# Tuning a minibinder against a DUF2267 domain-containing protein

The binder covers a largely hydrophobic, helical surface, edged by lysines and glycine-rich loops, on a DUF2267 domain-containing protein from a Hyphomicrobiales bacterium. It is 71 residues long and meets this target mainly through its second and third helices.

Target sequence: MQDLVISIAAKMGIDEALAEKAVSIVLSLVQSQGDDGLVGQLFEKMPGADALATAGTTAIENGDGGGGLMGKLGGMLGGGAGDIMAAVAQLKSDGLDPSQIKEVGGEVLGFAKEKGGADLVDQITSSIPGLEKFL

Starting binder: HHSSESAERRAKLERLIERFIEALEKGEMTEEEALDRFLEIFDFVAENEGLNDLFDIFLERLAAFAARKAQ

Structure prediction before any mutation:
Amino acid sequence: MQDLVISIAAKMGIDEALAEKAVSIVLSLVQSQGDDGLVGQLFEKMPGADALATAGTTAIENGDGGGGLMGKLGGMLGGGAGDIMAAVAQLKSDGLDPSQIKEVGGEVLGFAKEKGGADLVDQITSSIPGLEKFL
Amino acid sequence: HHSSESAERRAKLERLIERFIEALEKGEMTEEEALDRFLEIFDFVAENEGLNDLFDIFLERLAAFAARKAQ
């Protein structure tokens, strides 16, 4: 996982700490939105991904990005949409704009395809309808 | 390059945001519809320069709506 974090930080011109947080939050969404069994298979091929995903969930829950309010909004809209909104709001609060957030997401998915194979990642992303439209 | 093109992109985003907020306040969006519209707004900001200020305002309006409903 650190190779990915270092690569993202260098490519985007941001600190490694910010890149790691962004990767953690993206992995948190993959874990929360993806099929548990498929995500488990993917994370077996990406040592440290489950720890980063857990850290990402904590960052969203404890952050100043309005995660509590976006969580309440999600409850009103049906939960899953709220998780994605909370993640975006947290990343924006951390200093990433939407183009940078999209770039991190693409880098994480590309790395996941390299480690776990395109078929597995495509199965995971196809189970998240909104995400599939942007990939 | 042309200032009218920039104004057109801003106006389009403003319309997308206003439609989202209106539907949200009416309670008329499904989860899938809300996510689809949110991602449409997100993607439009991601692919067009100069719109981050409007996206910040959008997020602030969502938070304000949630705060009003939480009381």
């Amino acid at each position: 996982m650190q190779d990915l974090v270092i690569s993202i930080a260098a490519k985007m011109g941001i600190d490694e700490a910010l890149a790691e947080k962004a990767v953690s939050i993206v992995l948190s969404l993959v874990q929360s939105q993806g099929d548990d069994g498929l995500v488990g298979q993917l994370f077996e091929k990406m040592p440290g991904a489950d720890a980063l995903a857990t850290a990402g969930t904590t960052a969203i829950e404890n952050g100043d990005g309005g995660g509590g309010l976006m969580g309440k909004l999600g409850g009103m809209l049906g939960g899953g949409a709220g998780d994605i909104m909370a993640a975006v709001a947290q990343l924006k609060s951390d200093g990433l704009d939407p183009s940078q957030i999209k770039e991190v997401g693409g880098e994480v998915l590309g790395f996941a395809k390299e480690k776990g194979g395109a078929d597995l990642v495509d199965q995971i992303t196809s189970s998240i309808p909104g995400l599939e439209k942007f990939l | 390059h042309h200032s009218s093109e920039s104004a057109e992109r801003r106006a389009k985003l403003e319309r997308l945001i206003e439609r989202f907020i209106e539907a949200l306040e009416k309670g008329e969006m499904t989860e899938e519809e809300a996510l689809d519209r949110f991602l449409e707004i997100f993607d439009f900001v991601a692919e067009n320069e100069g719109l981050n200020d409007l996206f910040d305002i959008f997020l602030e309006r969502l938070a304000a709506f949630a705060a009003r409903k939480a009381q």

All structures and binding effects here are computed, not measured. Each candidate is built on and compared with the baseline, the best design so far. Mutations are always in the binder, and because they come in groups, their individual roles are inferences.

## Ala46Val and Leu59Ile

This candidate is predicted to bind about as tightly as the baseline. Val46 keeps alanine's contacts with target Pro98 and Ser99 and adds Lys102. Ile59 reaches target Ala89 as well as Lys92. The extra contacts bring no net gain, and the starting binder stays.

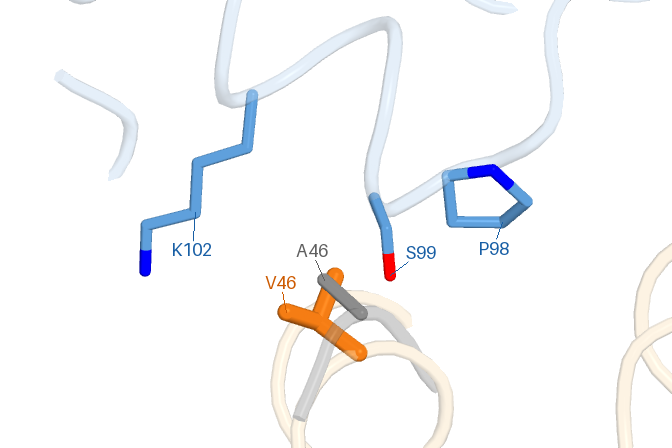
Ala46Val near target Pro98, Ser99 and Lys102, with the old side chain gray, the new one orange and target residues blue. Throughout, dashed lines are the polar contacts of just the one model drawn; a bond that most other predictions lack is treated as absent in the text.

## Glu31Gly and Asp56Trp

Relative to the baseline, these mutations give an equivalent predicted binder. Gly31 keeps only the backbone hydrogen bond to target Leu77. Trp56 trades a salt bridge with target Lys92 for packing against Lys92, Asp97 and Pro98. Gains and losses may cancel, and neither mutation is kept.

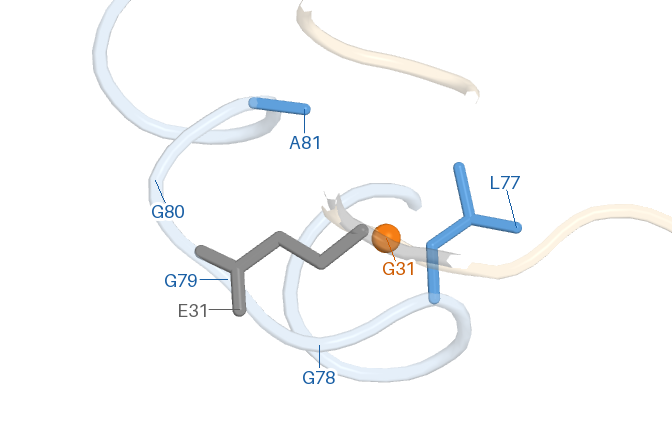
Glu31Gly beside target Leu77 through Ala81.

## Glu31Ser and Asp36Glu

These second-helix mutations are predicted to favor binding. Glu31 hydrogen-bonds to the backbone of target Gly80, whereas the shorter serine bonds to Gly78. Glu36 retains the salt bridge to target Lys133, and its longer chain also rests against that lysine and Gly130. Both enter the baseline.

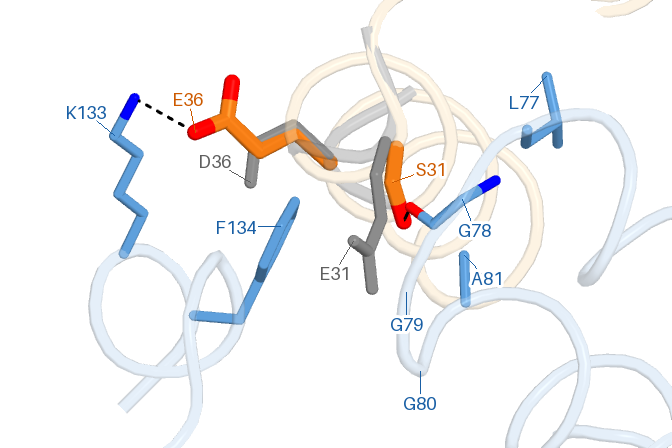
Glu31Ser and Asp36Glu with target Leu77 through Ala81, Lys133 and Phe134.

## Glu47Asp and Ala63Gly

The prediction for this pair is a neutral change. Asp47 preserves the salt bridge to target Lys102, and glycine, like alanine, only grazes target Leu69 and Met70. The baseline stands.

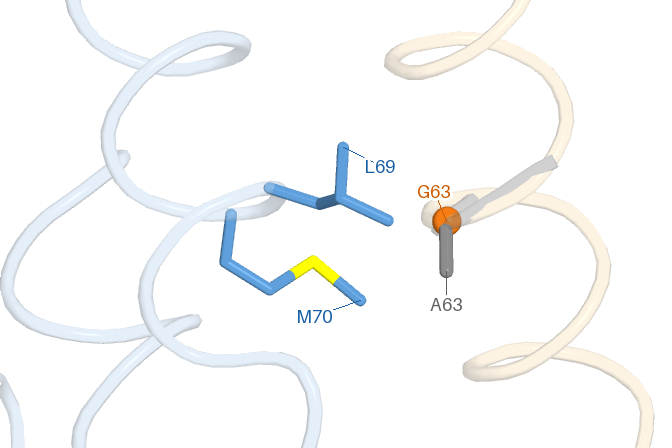
Ala63Gly near target Leu69 and Met70.

## Phe38Ala and Phe42Tyr

This candidate's modelled grip loosens. Ala38 still touches target Met85 but no longer reaches Val88, probably leaving hydrophobic surface uncovered. Tyr42 gains a hydrogen bond to the backbone of target Phe134 but loses Ile101, and binder Glu36 loses its salt bridge. The pair is dropped.

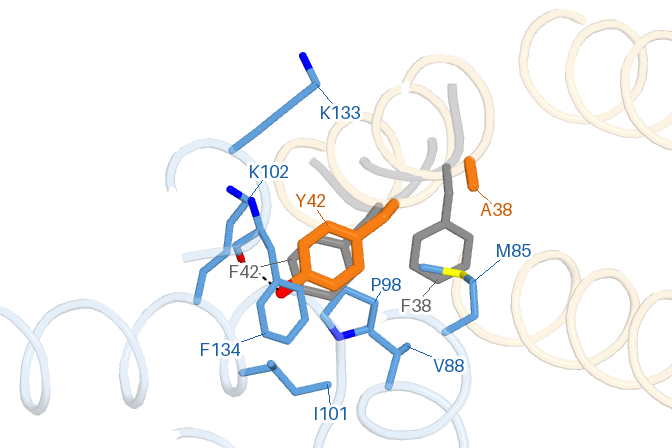
Phe38Ala and Phe42Tyr among target Met85, Val88, Ile101 and Phe134.

## Glu36Lys and Ala66Val

This candidate is expected to bind less tightly than the baseline. Lys36 forfeits the salt bridge to target Lys133 and puts like charges near each other. Val66 extends from target Leu69 to Lys72, Leu73 and Met76, without rescuing the pair. Neither is kept.

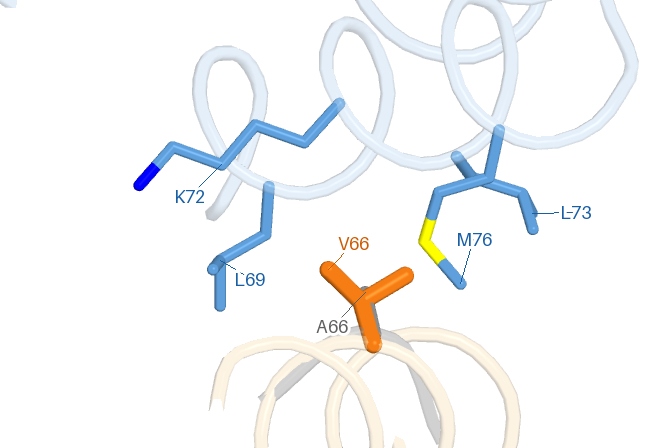
Ala66Val with target Leu69, Lys72, Leu73 and Met76.

## Glu40Trp and Phe42Leu

These mutations leave an equivalent binder in the model. Trp40 loses glutamate's contact with target Phe134. Leu42 holds target Val88 and Pro98 but releases Ile101 and Lys102, suggesting that a smaller hydrophobic residue can serve here. The baseline is unchanged.

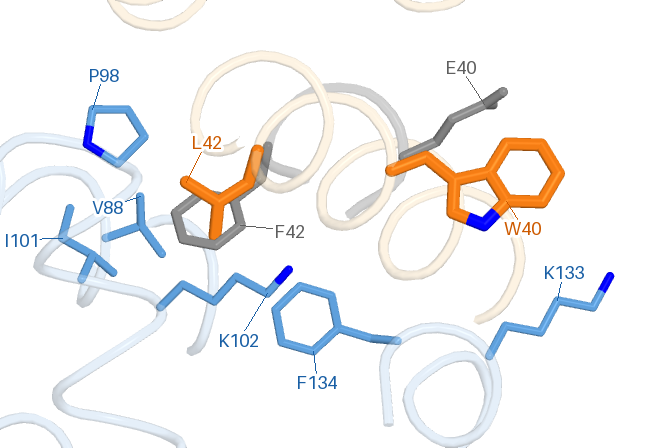
Glu40Trp and Phe42Leu near target Val88, Pro98, Ile101, Lys102 and Phe134.

## Ala7Arg, Glu32Lys, Ala34Val and Ala63Lys

Together these mutations favor predicted binding. Val34 packs against target Leu77, Ala81 and Met85, where alanine only brushes Leu77. Lys32 meets target Pro129, while Lys63 touches target Gly66 and hydrogen-bonds to the Gly65 backbone. Engaging these previously marginal positions plausibly explains the gain, since Arg7, in the first helix, makes no lasting contact. All four are carried forward.

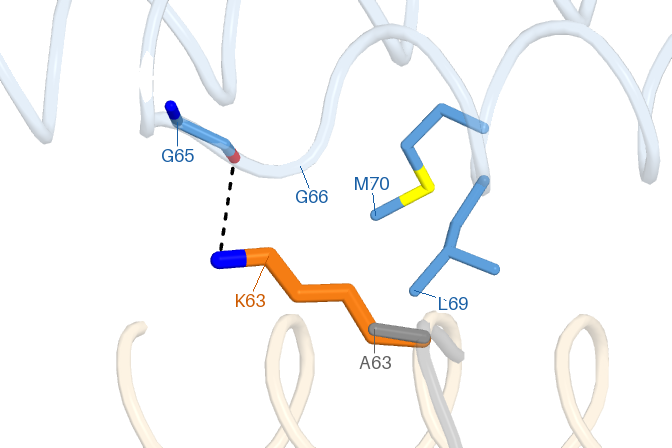
Ala63Lys beside target Gly65, Gly66, Leu69 and Met70.

## Lys32Leu and Leu59Ile

The computed result is an improvement. Leu32 keeps the contact with target Pro129, offering its ring a nonpolar partner. Ile59 again adds target Ala89. It brings no gain alongside Ala46Val, so Leu32 or the changed background may matter here. Both join the baseline.

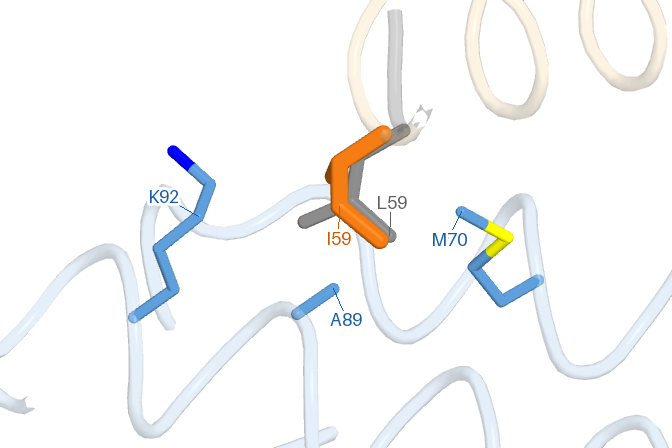
Leu59Ile with target Met70, Ala89 and Lys92.

## Phe38Met and Asn52Ser

The predicted grip loosens sharply. Met38 touches target Ala81 and Met85 but loses Val88, and binder Val34 loses packing too. A flexible chain seems a poor substitute for the ring. Ser52 also switches a hydrogen bond from target Asp97 to Lys92. Both are discarded.

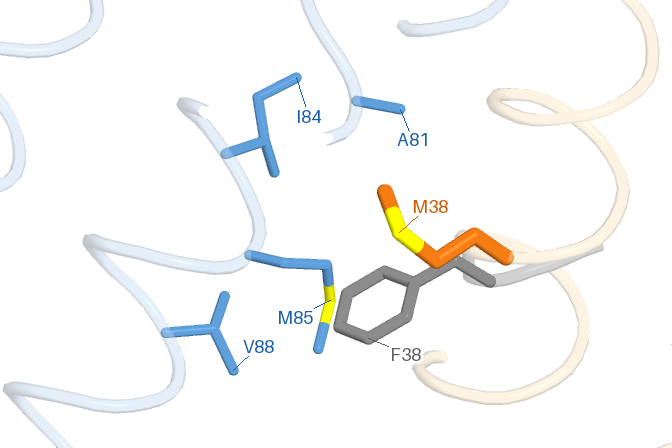
Phe38Met among target Ala81, Ile84, Met85 and Val88.

## Leu39Asn and Asp43Gln

This candidate is predicted to bind less tightly. Polar Asn39 leaves target Leu131 and Phe134 for Lys133, probably sacrificing hydrophobic burial. Gln43 replaces the salt bridge to target Lys102 with hydrogen bonds to that lysine and the Lys133 backbone. The baseline stays.

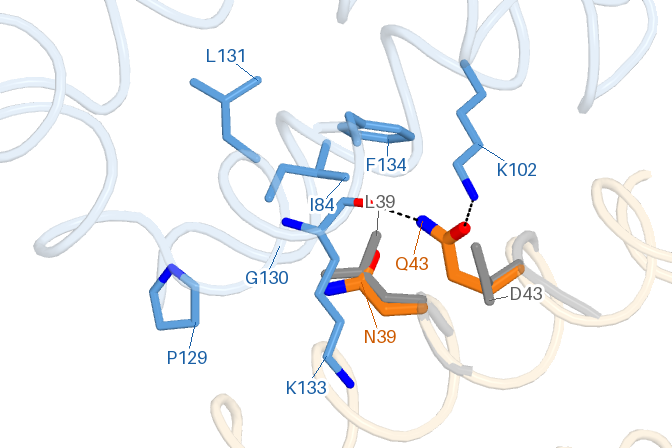
Leu39Asn and Asp43Gln with target Lys102, Leu131, Lys133 and Phe134.

## Ser31Tyr and Val45Ile

Relative to the baseline, this pair makes a far poorer predicted binder. Tyr31 lies along target Leu77 to Gly79 without serine's hydrogen bond to the Gly78 backbone, and its ring may be too bulky for this loop. Ile45 touches target Pro98 just as valine does. Neither is kept.

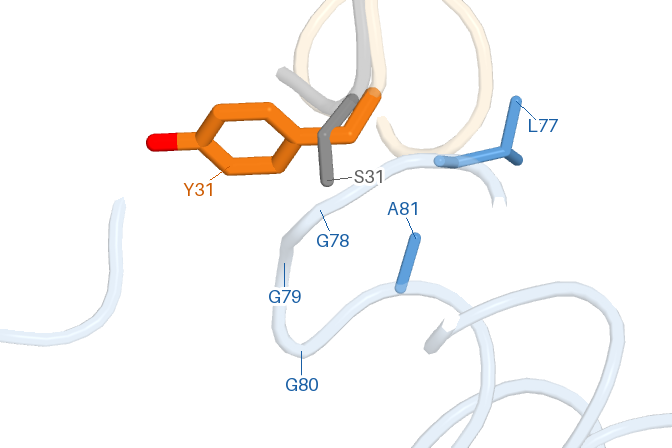
Ser31Tyr beside target Leu77 through Ala81.

## Ile59Leu and Lys63Gln

These third-helix mutations disfavor modelled binding. Returning to Leu59 gives up target Ala89, consistent with isoleucine being useful in this background. Gln63 trades packing against target Gly65 and Gly66 for a Gly65 backbone hydrogen bond and contact with Met70. Either could be responsible, and both are dropped.

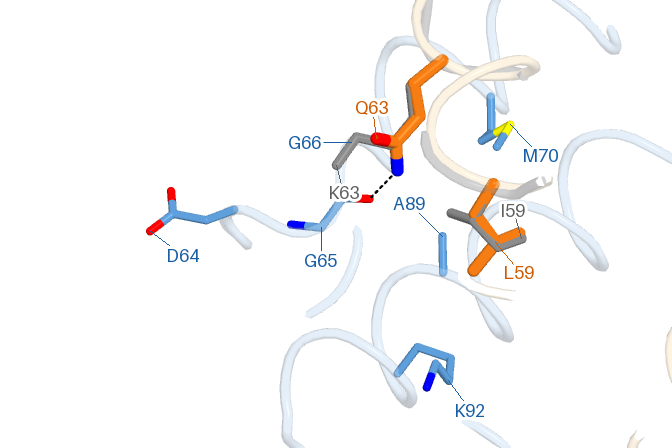
Ile59Leu and Lys63Gln with target Gly65, Gly66, Met70, Ala89 and Lys92.

## Ser31Tyr and Lys69Tyr

The prediction is a large setback. Tyr69 preserves lysine's contact with target Met76, while Tyr31 again loses the bond to target Gly78. Similar results with different partners cast suspicion on Tyr31. The baseline stands.

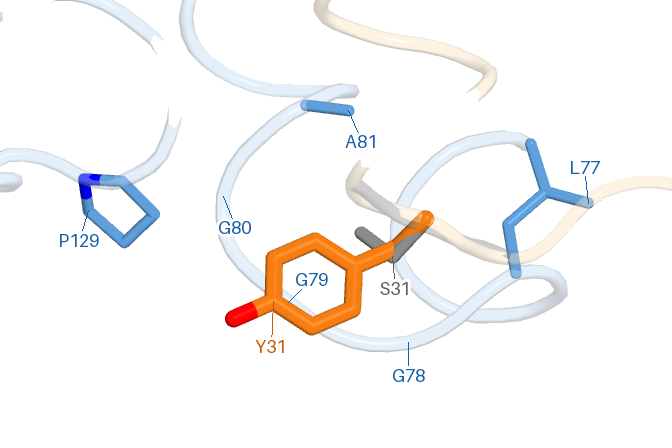
Ser31Tyr with target Leu77 through Ala81 and Pro129.

## Glu36Arg, Leu39Gln, Phe55Tyr and Phe65Lys

This candidate's computed grip loosens greatly. Arg36 loses target Lys133, and Lys65 loses target Leu73. Gln39 bonds to the backbone of target Gly130 but leaves Leu131, while Tyr55 gives up target Val88. Lost hydrophobic packing is a likely cause, and none is kept.

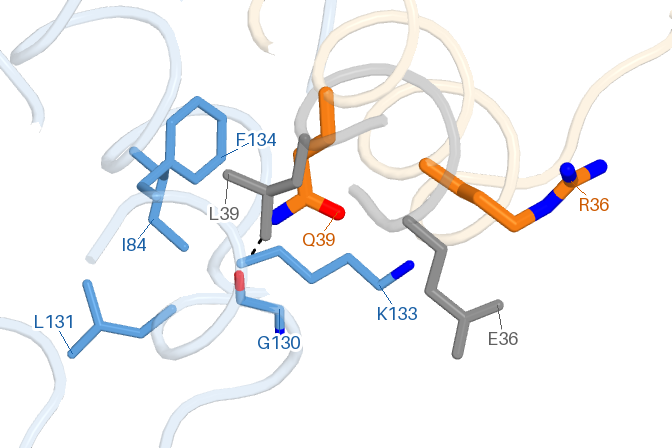
Glu36Arg and Leu39Gln near target Gly130, Leu131, Lys133 and Phe134.

## Leu39Val and Phe55Val

This candidate is expected to bind far less tightly. Val39 touches target Lys133 and Phe134 but misses Leu131. Val55 loses target Val88 and Pro98, retaining only Lys92. Hydrophobicity without reach appears insufficient, and the pair is discarded.

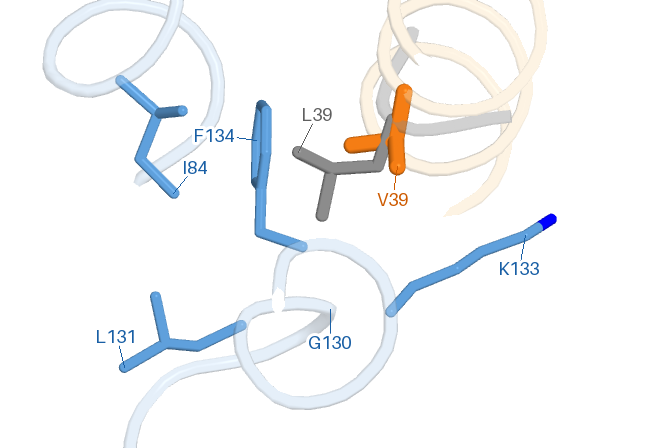
Leu39Val near target Leu131, Lys133 and Phe134.

## Phe38Thr and Phe65Trp

These mutations make a much poorer binder in the model. Small, polar Thr38 loses target Val88, and neighboring binder residues Val34 and Leu35 also lose packing. Trp65 adds target Leu77 to its Leu73 contact, so position 38 is the likelier cause. Neither is kept.

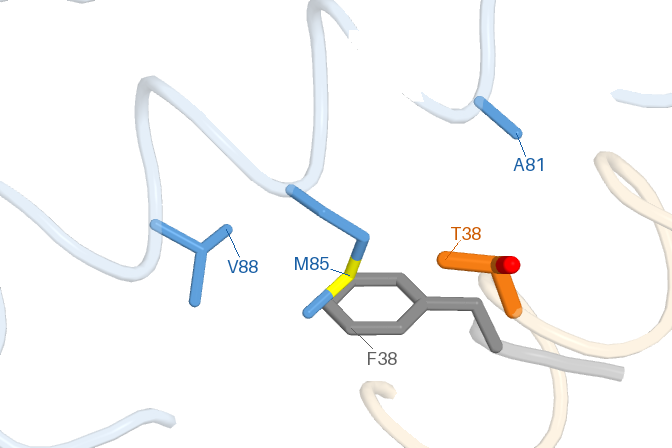
Phe38Thr with target Ala81, Met85 and Val88.

## Asp43Phe and Leu62Ile

These interface mutations are predicted to favor binding. Phe43 gives up the salt bridge to target Lys102 and packs against that lysine and Phe134, plausibly using the lysine's hydrocarbon stem. Ile62 keeps target Met70 and adds Met85, while binder Glu36 regains its salt bridge. Both mutations enter the baseline.

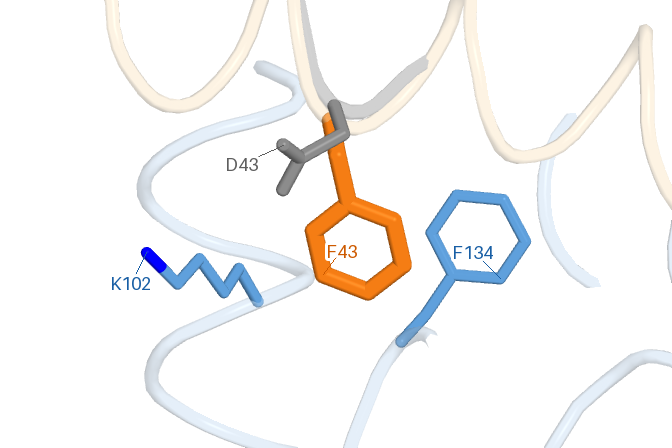
Asp43Phe with target Lys102 and Phe134.

## Met29Pro, Leu35Tyr, Glu47Lys and Lys63Arg

The computed result is a major setback. In the baseline, loop residue Met29 grazes target Leu77, Leu35 sits against target Ala81 and Ile84, Glu47 pairs with target Lys102, and Lys63 touches target Met70. The candidate cannot be placed reliably, so its contacts offer no explanation, though crowding at 35 and repulsion at 47 are possibilities. All four are dropped.

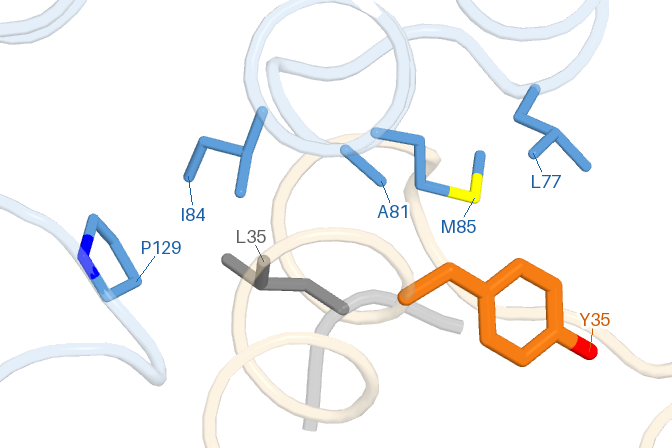
Leu35Tyr, overlaid on the baseline's pose, near target Ala81, Ile84 and Met85.

## What this target wants from a binder

The best design is the baseline reached with Asp43Phe and Leu62Ile, and it is predicted to bind far better than the start. It also carries Ala7Arg, Glu31Ser, Glu32Leu, Ala34Val, Asp36Glu, Leu59Ile and Ala63Lys.

Final binder: HHSSESRERRAKLERLIERFIEALEKGEMTSLEVLERFLEIFFFVAENEGLNDLFDIFIERIKAFAARKAQ

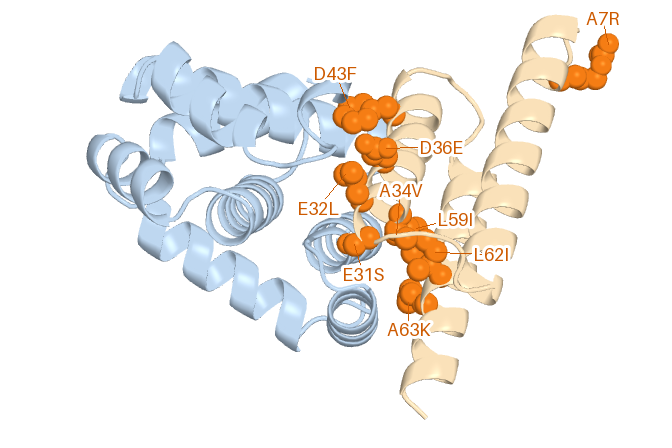
The final complex, with the target pale blue, the binder pale orange and side chains that differ from the start as orange spheres.

The predictions favor a hydrophobic center with enough reach: binder Phe38 against target Met85 and Val88, Leu39 against target Leu131 and Phe134, and Phe55 against target Val88 and Pro98. Around it, they favor nonpolar packing from binder Leu32, Val34, Phe43, Ile59 and Ile62, although none is tested alone. Binder position 42 appears to accept phenylalanine or leucine.

At the edges, the favored designs place a small hydrogen-bonding serine at 31 beside the target's glycine-rich loop, a lysine at 63, and acidic residues at 36 and 47 facing target Lys133 and Lys102. The predictions argue against tyrosine at 31, positive charge at 36, loss of the ring at 38, and shorter or polar residues at 39 and 55.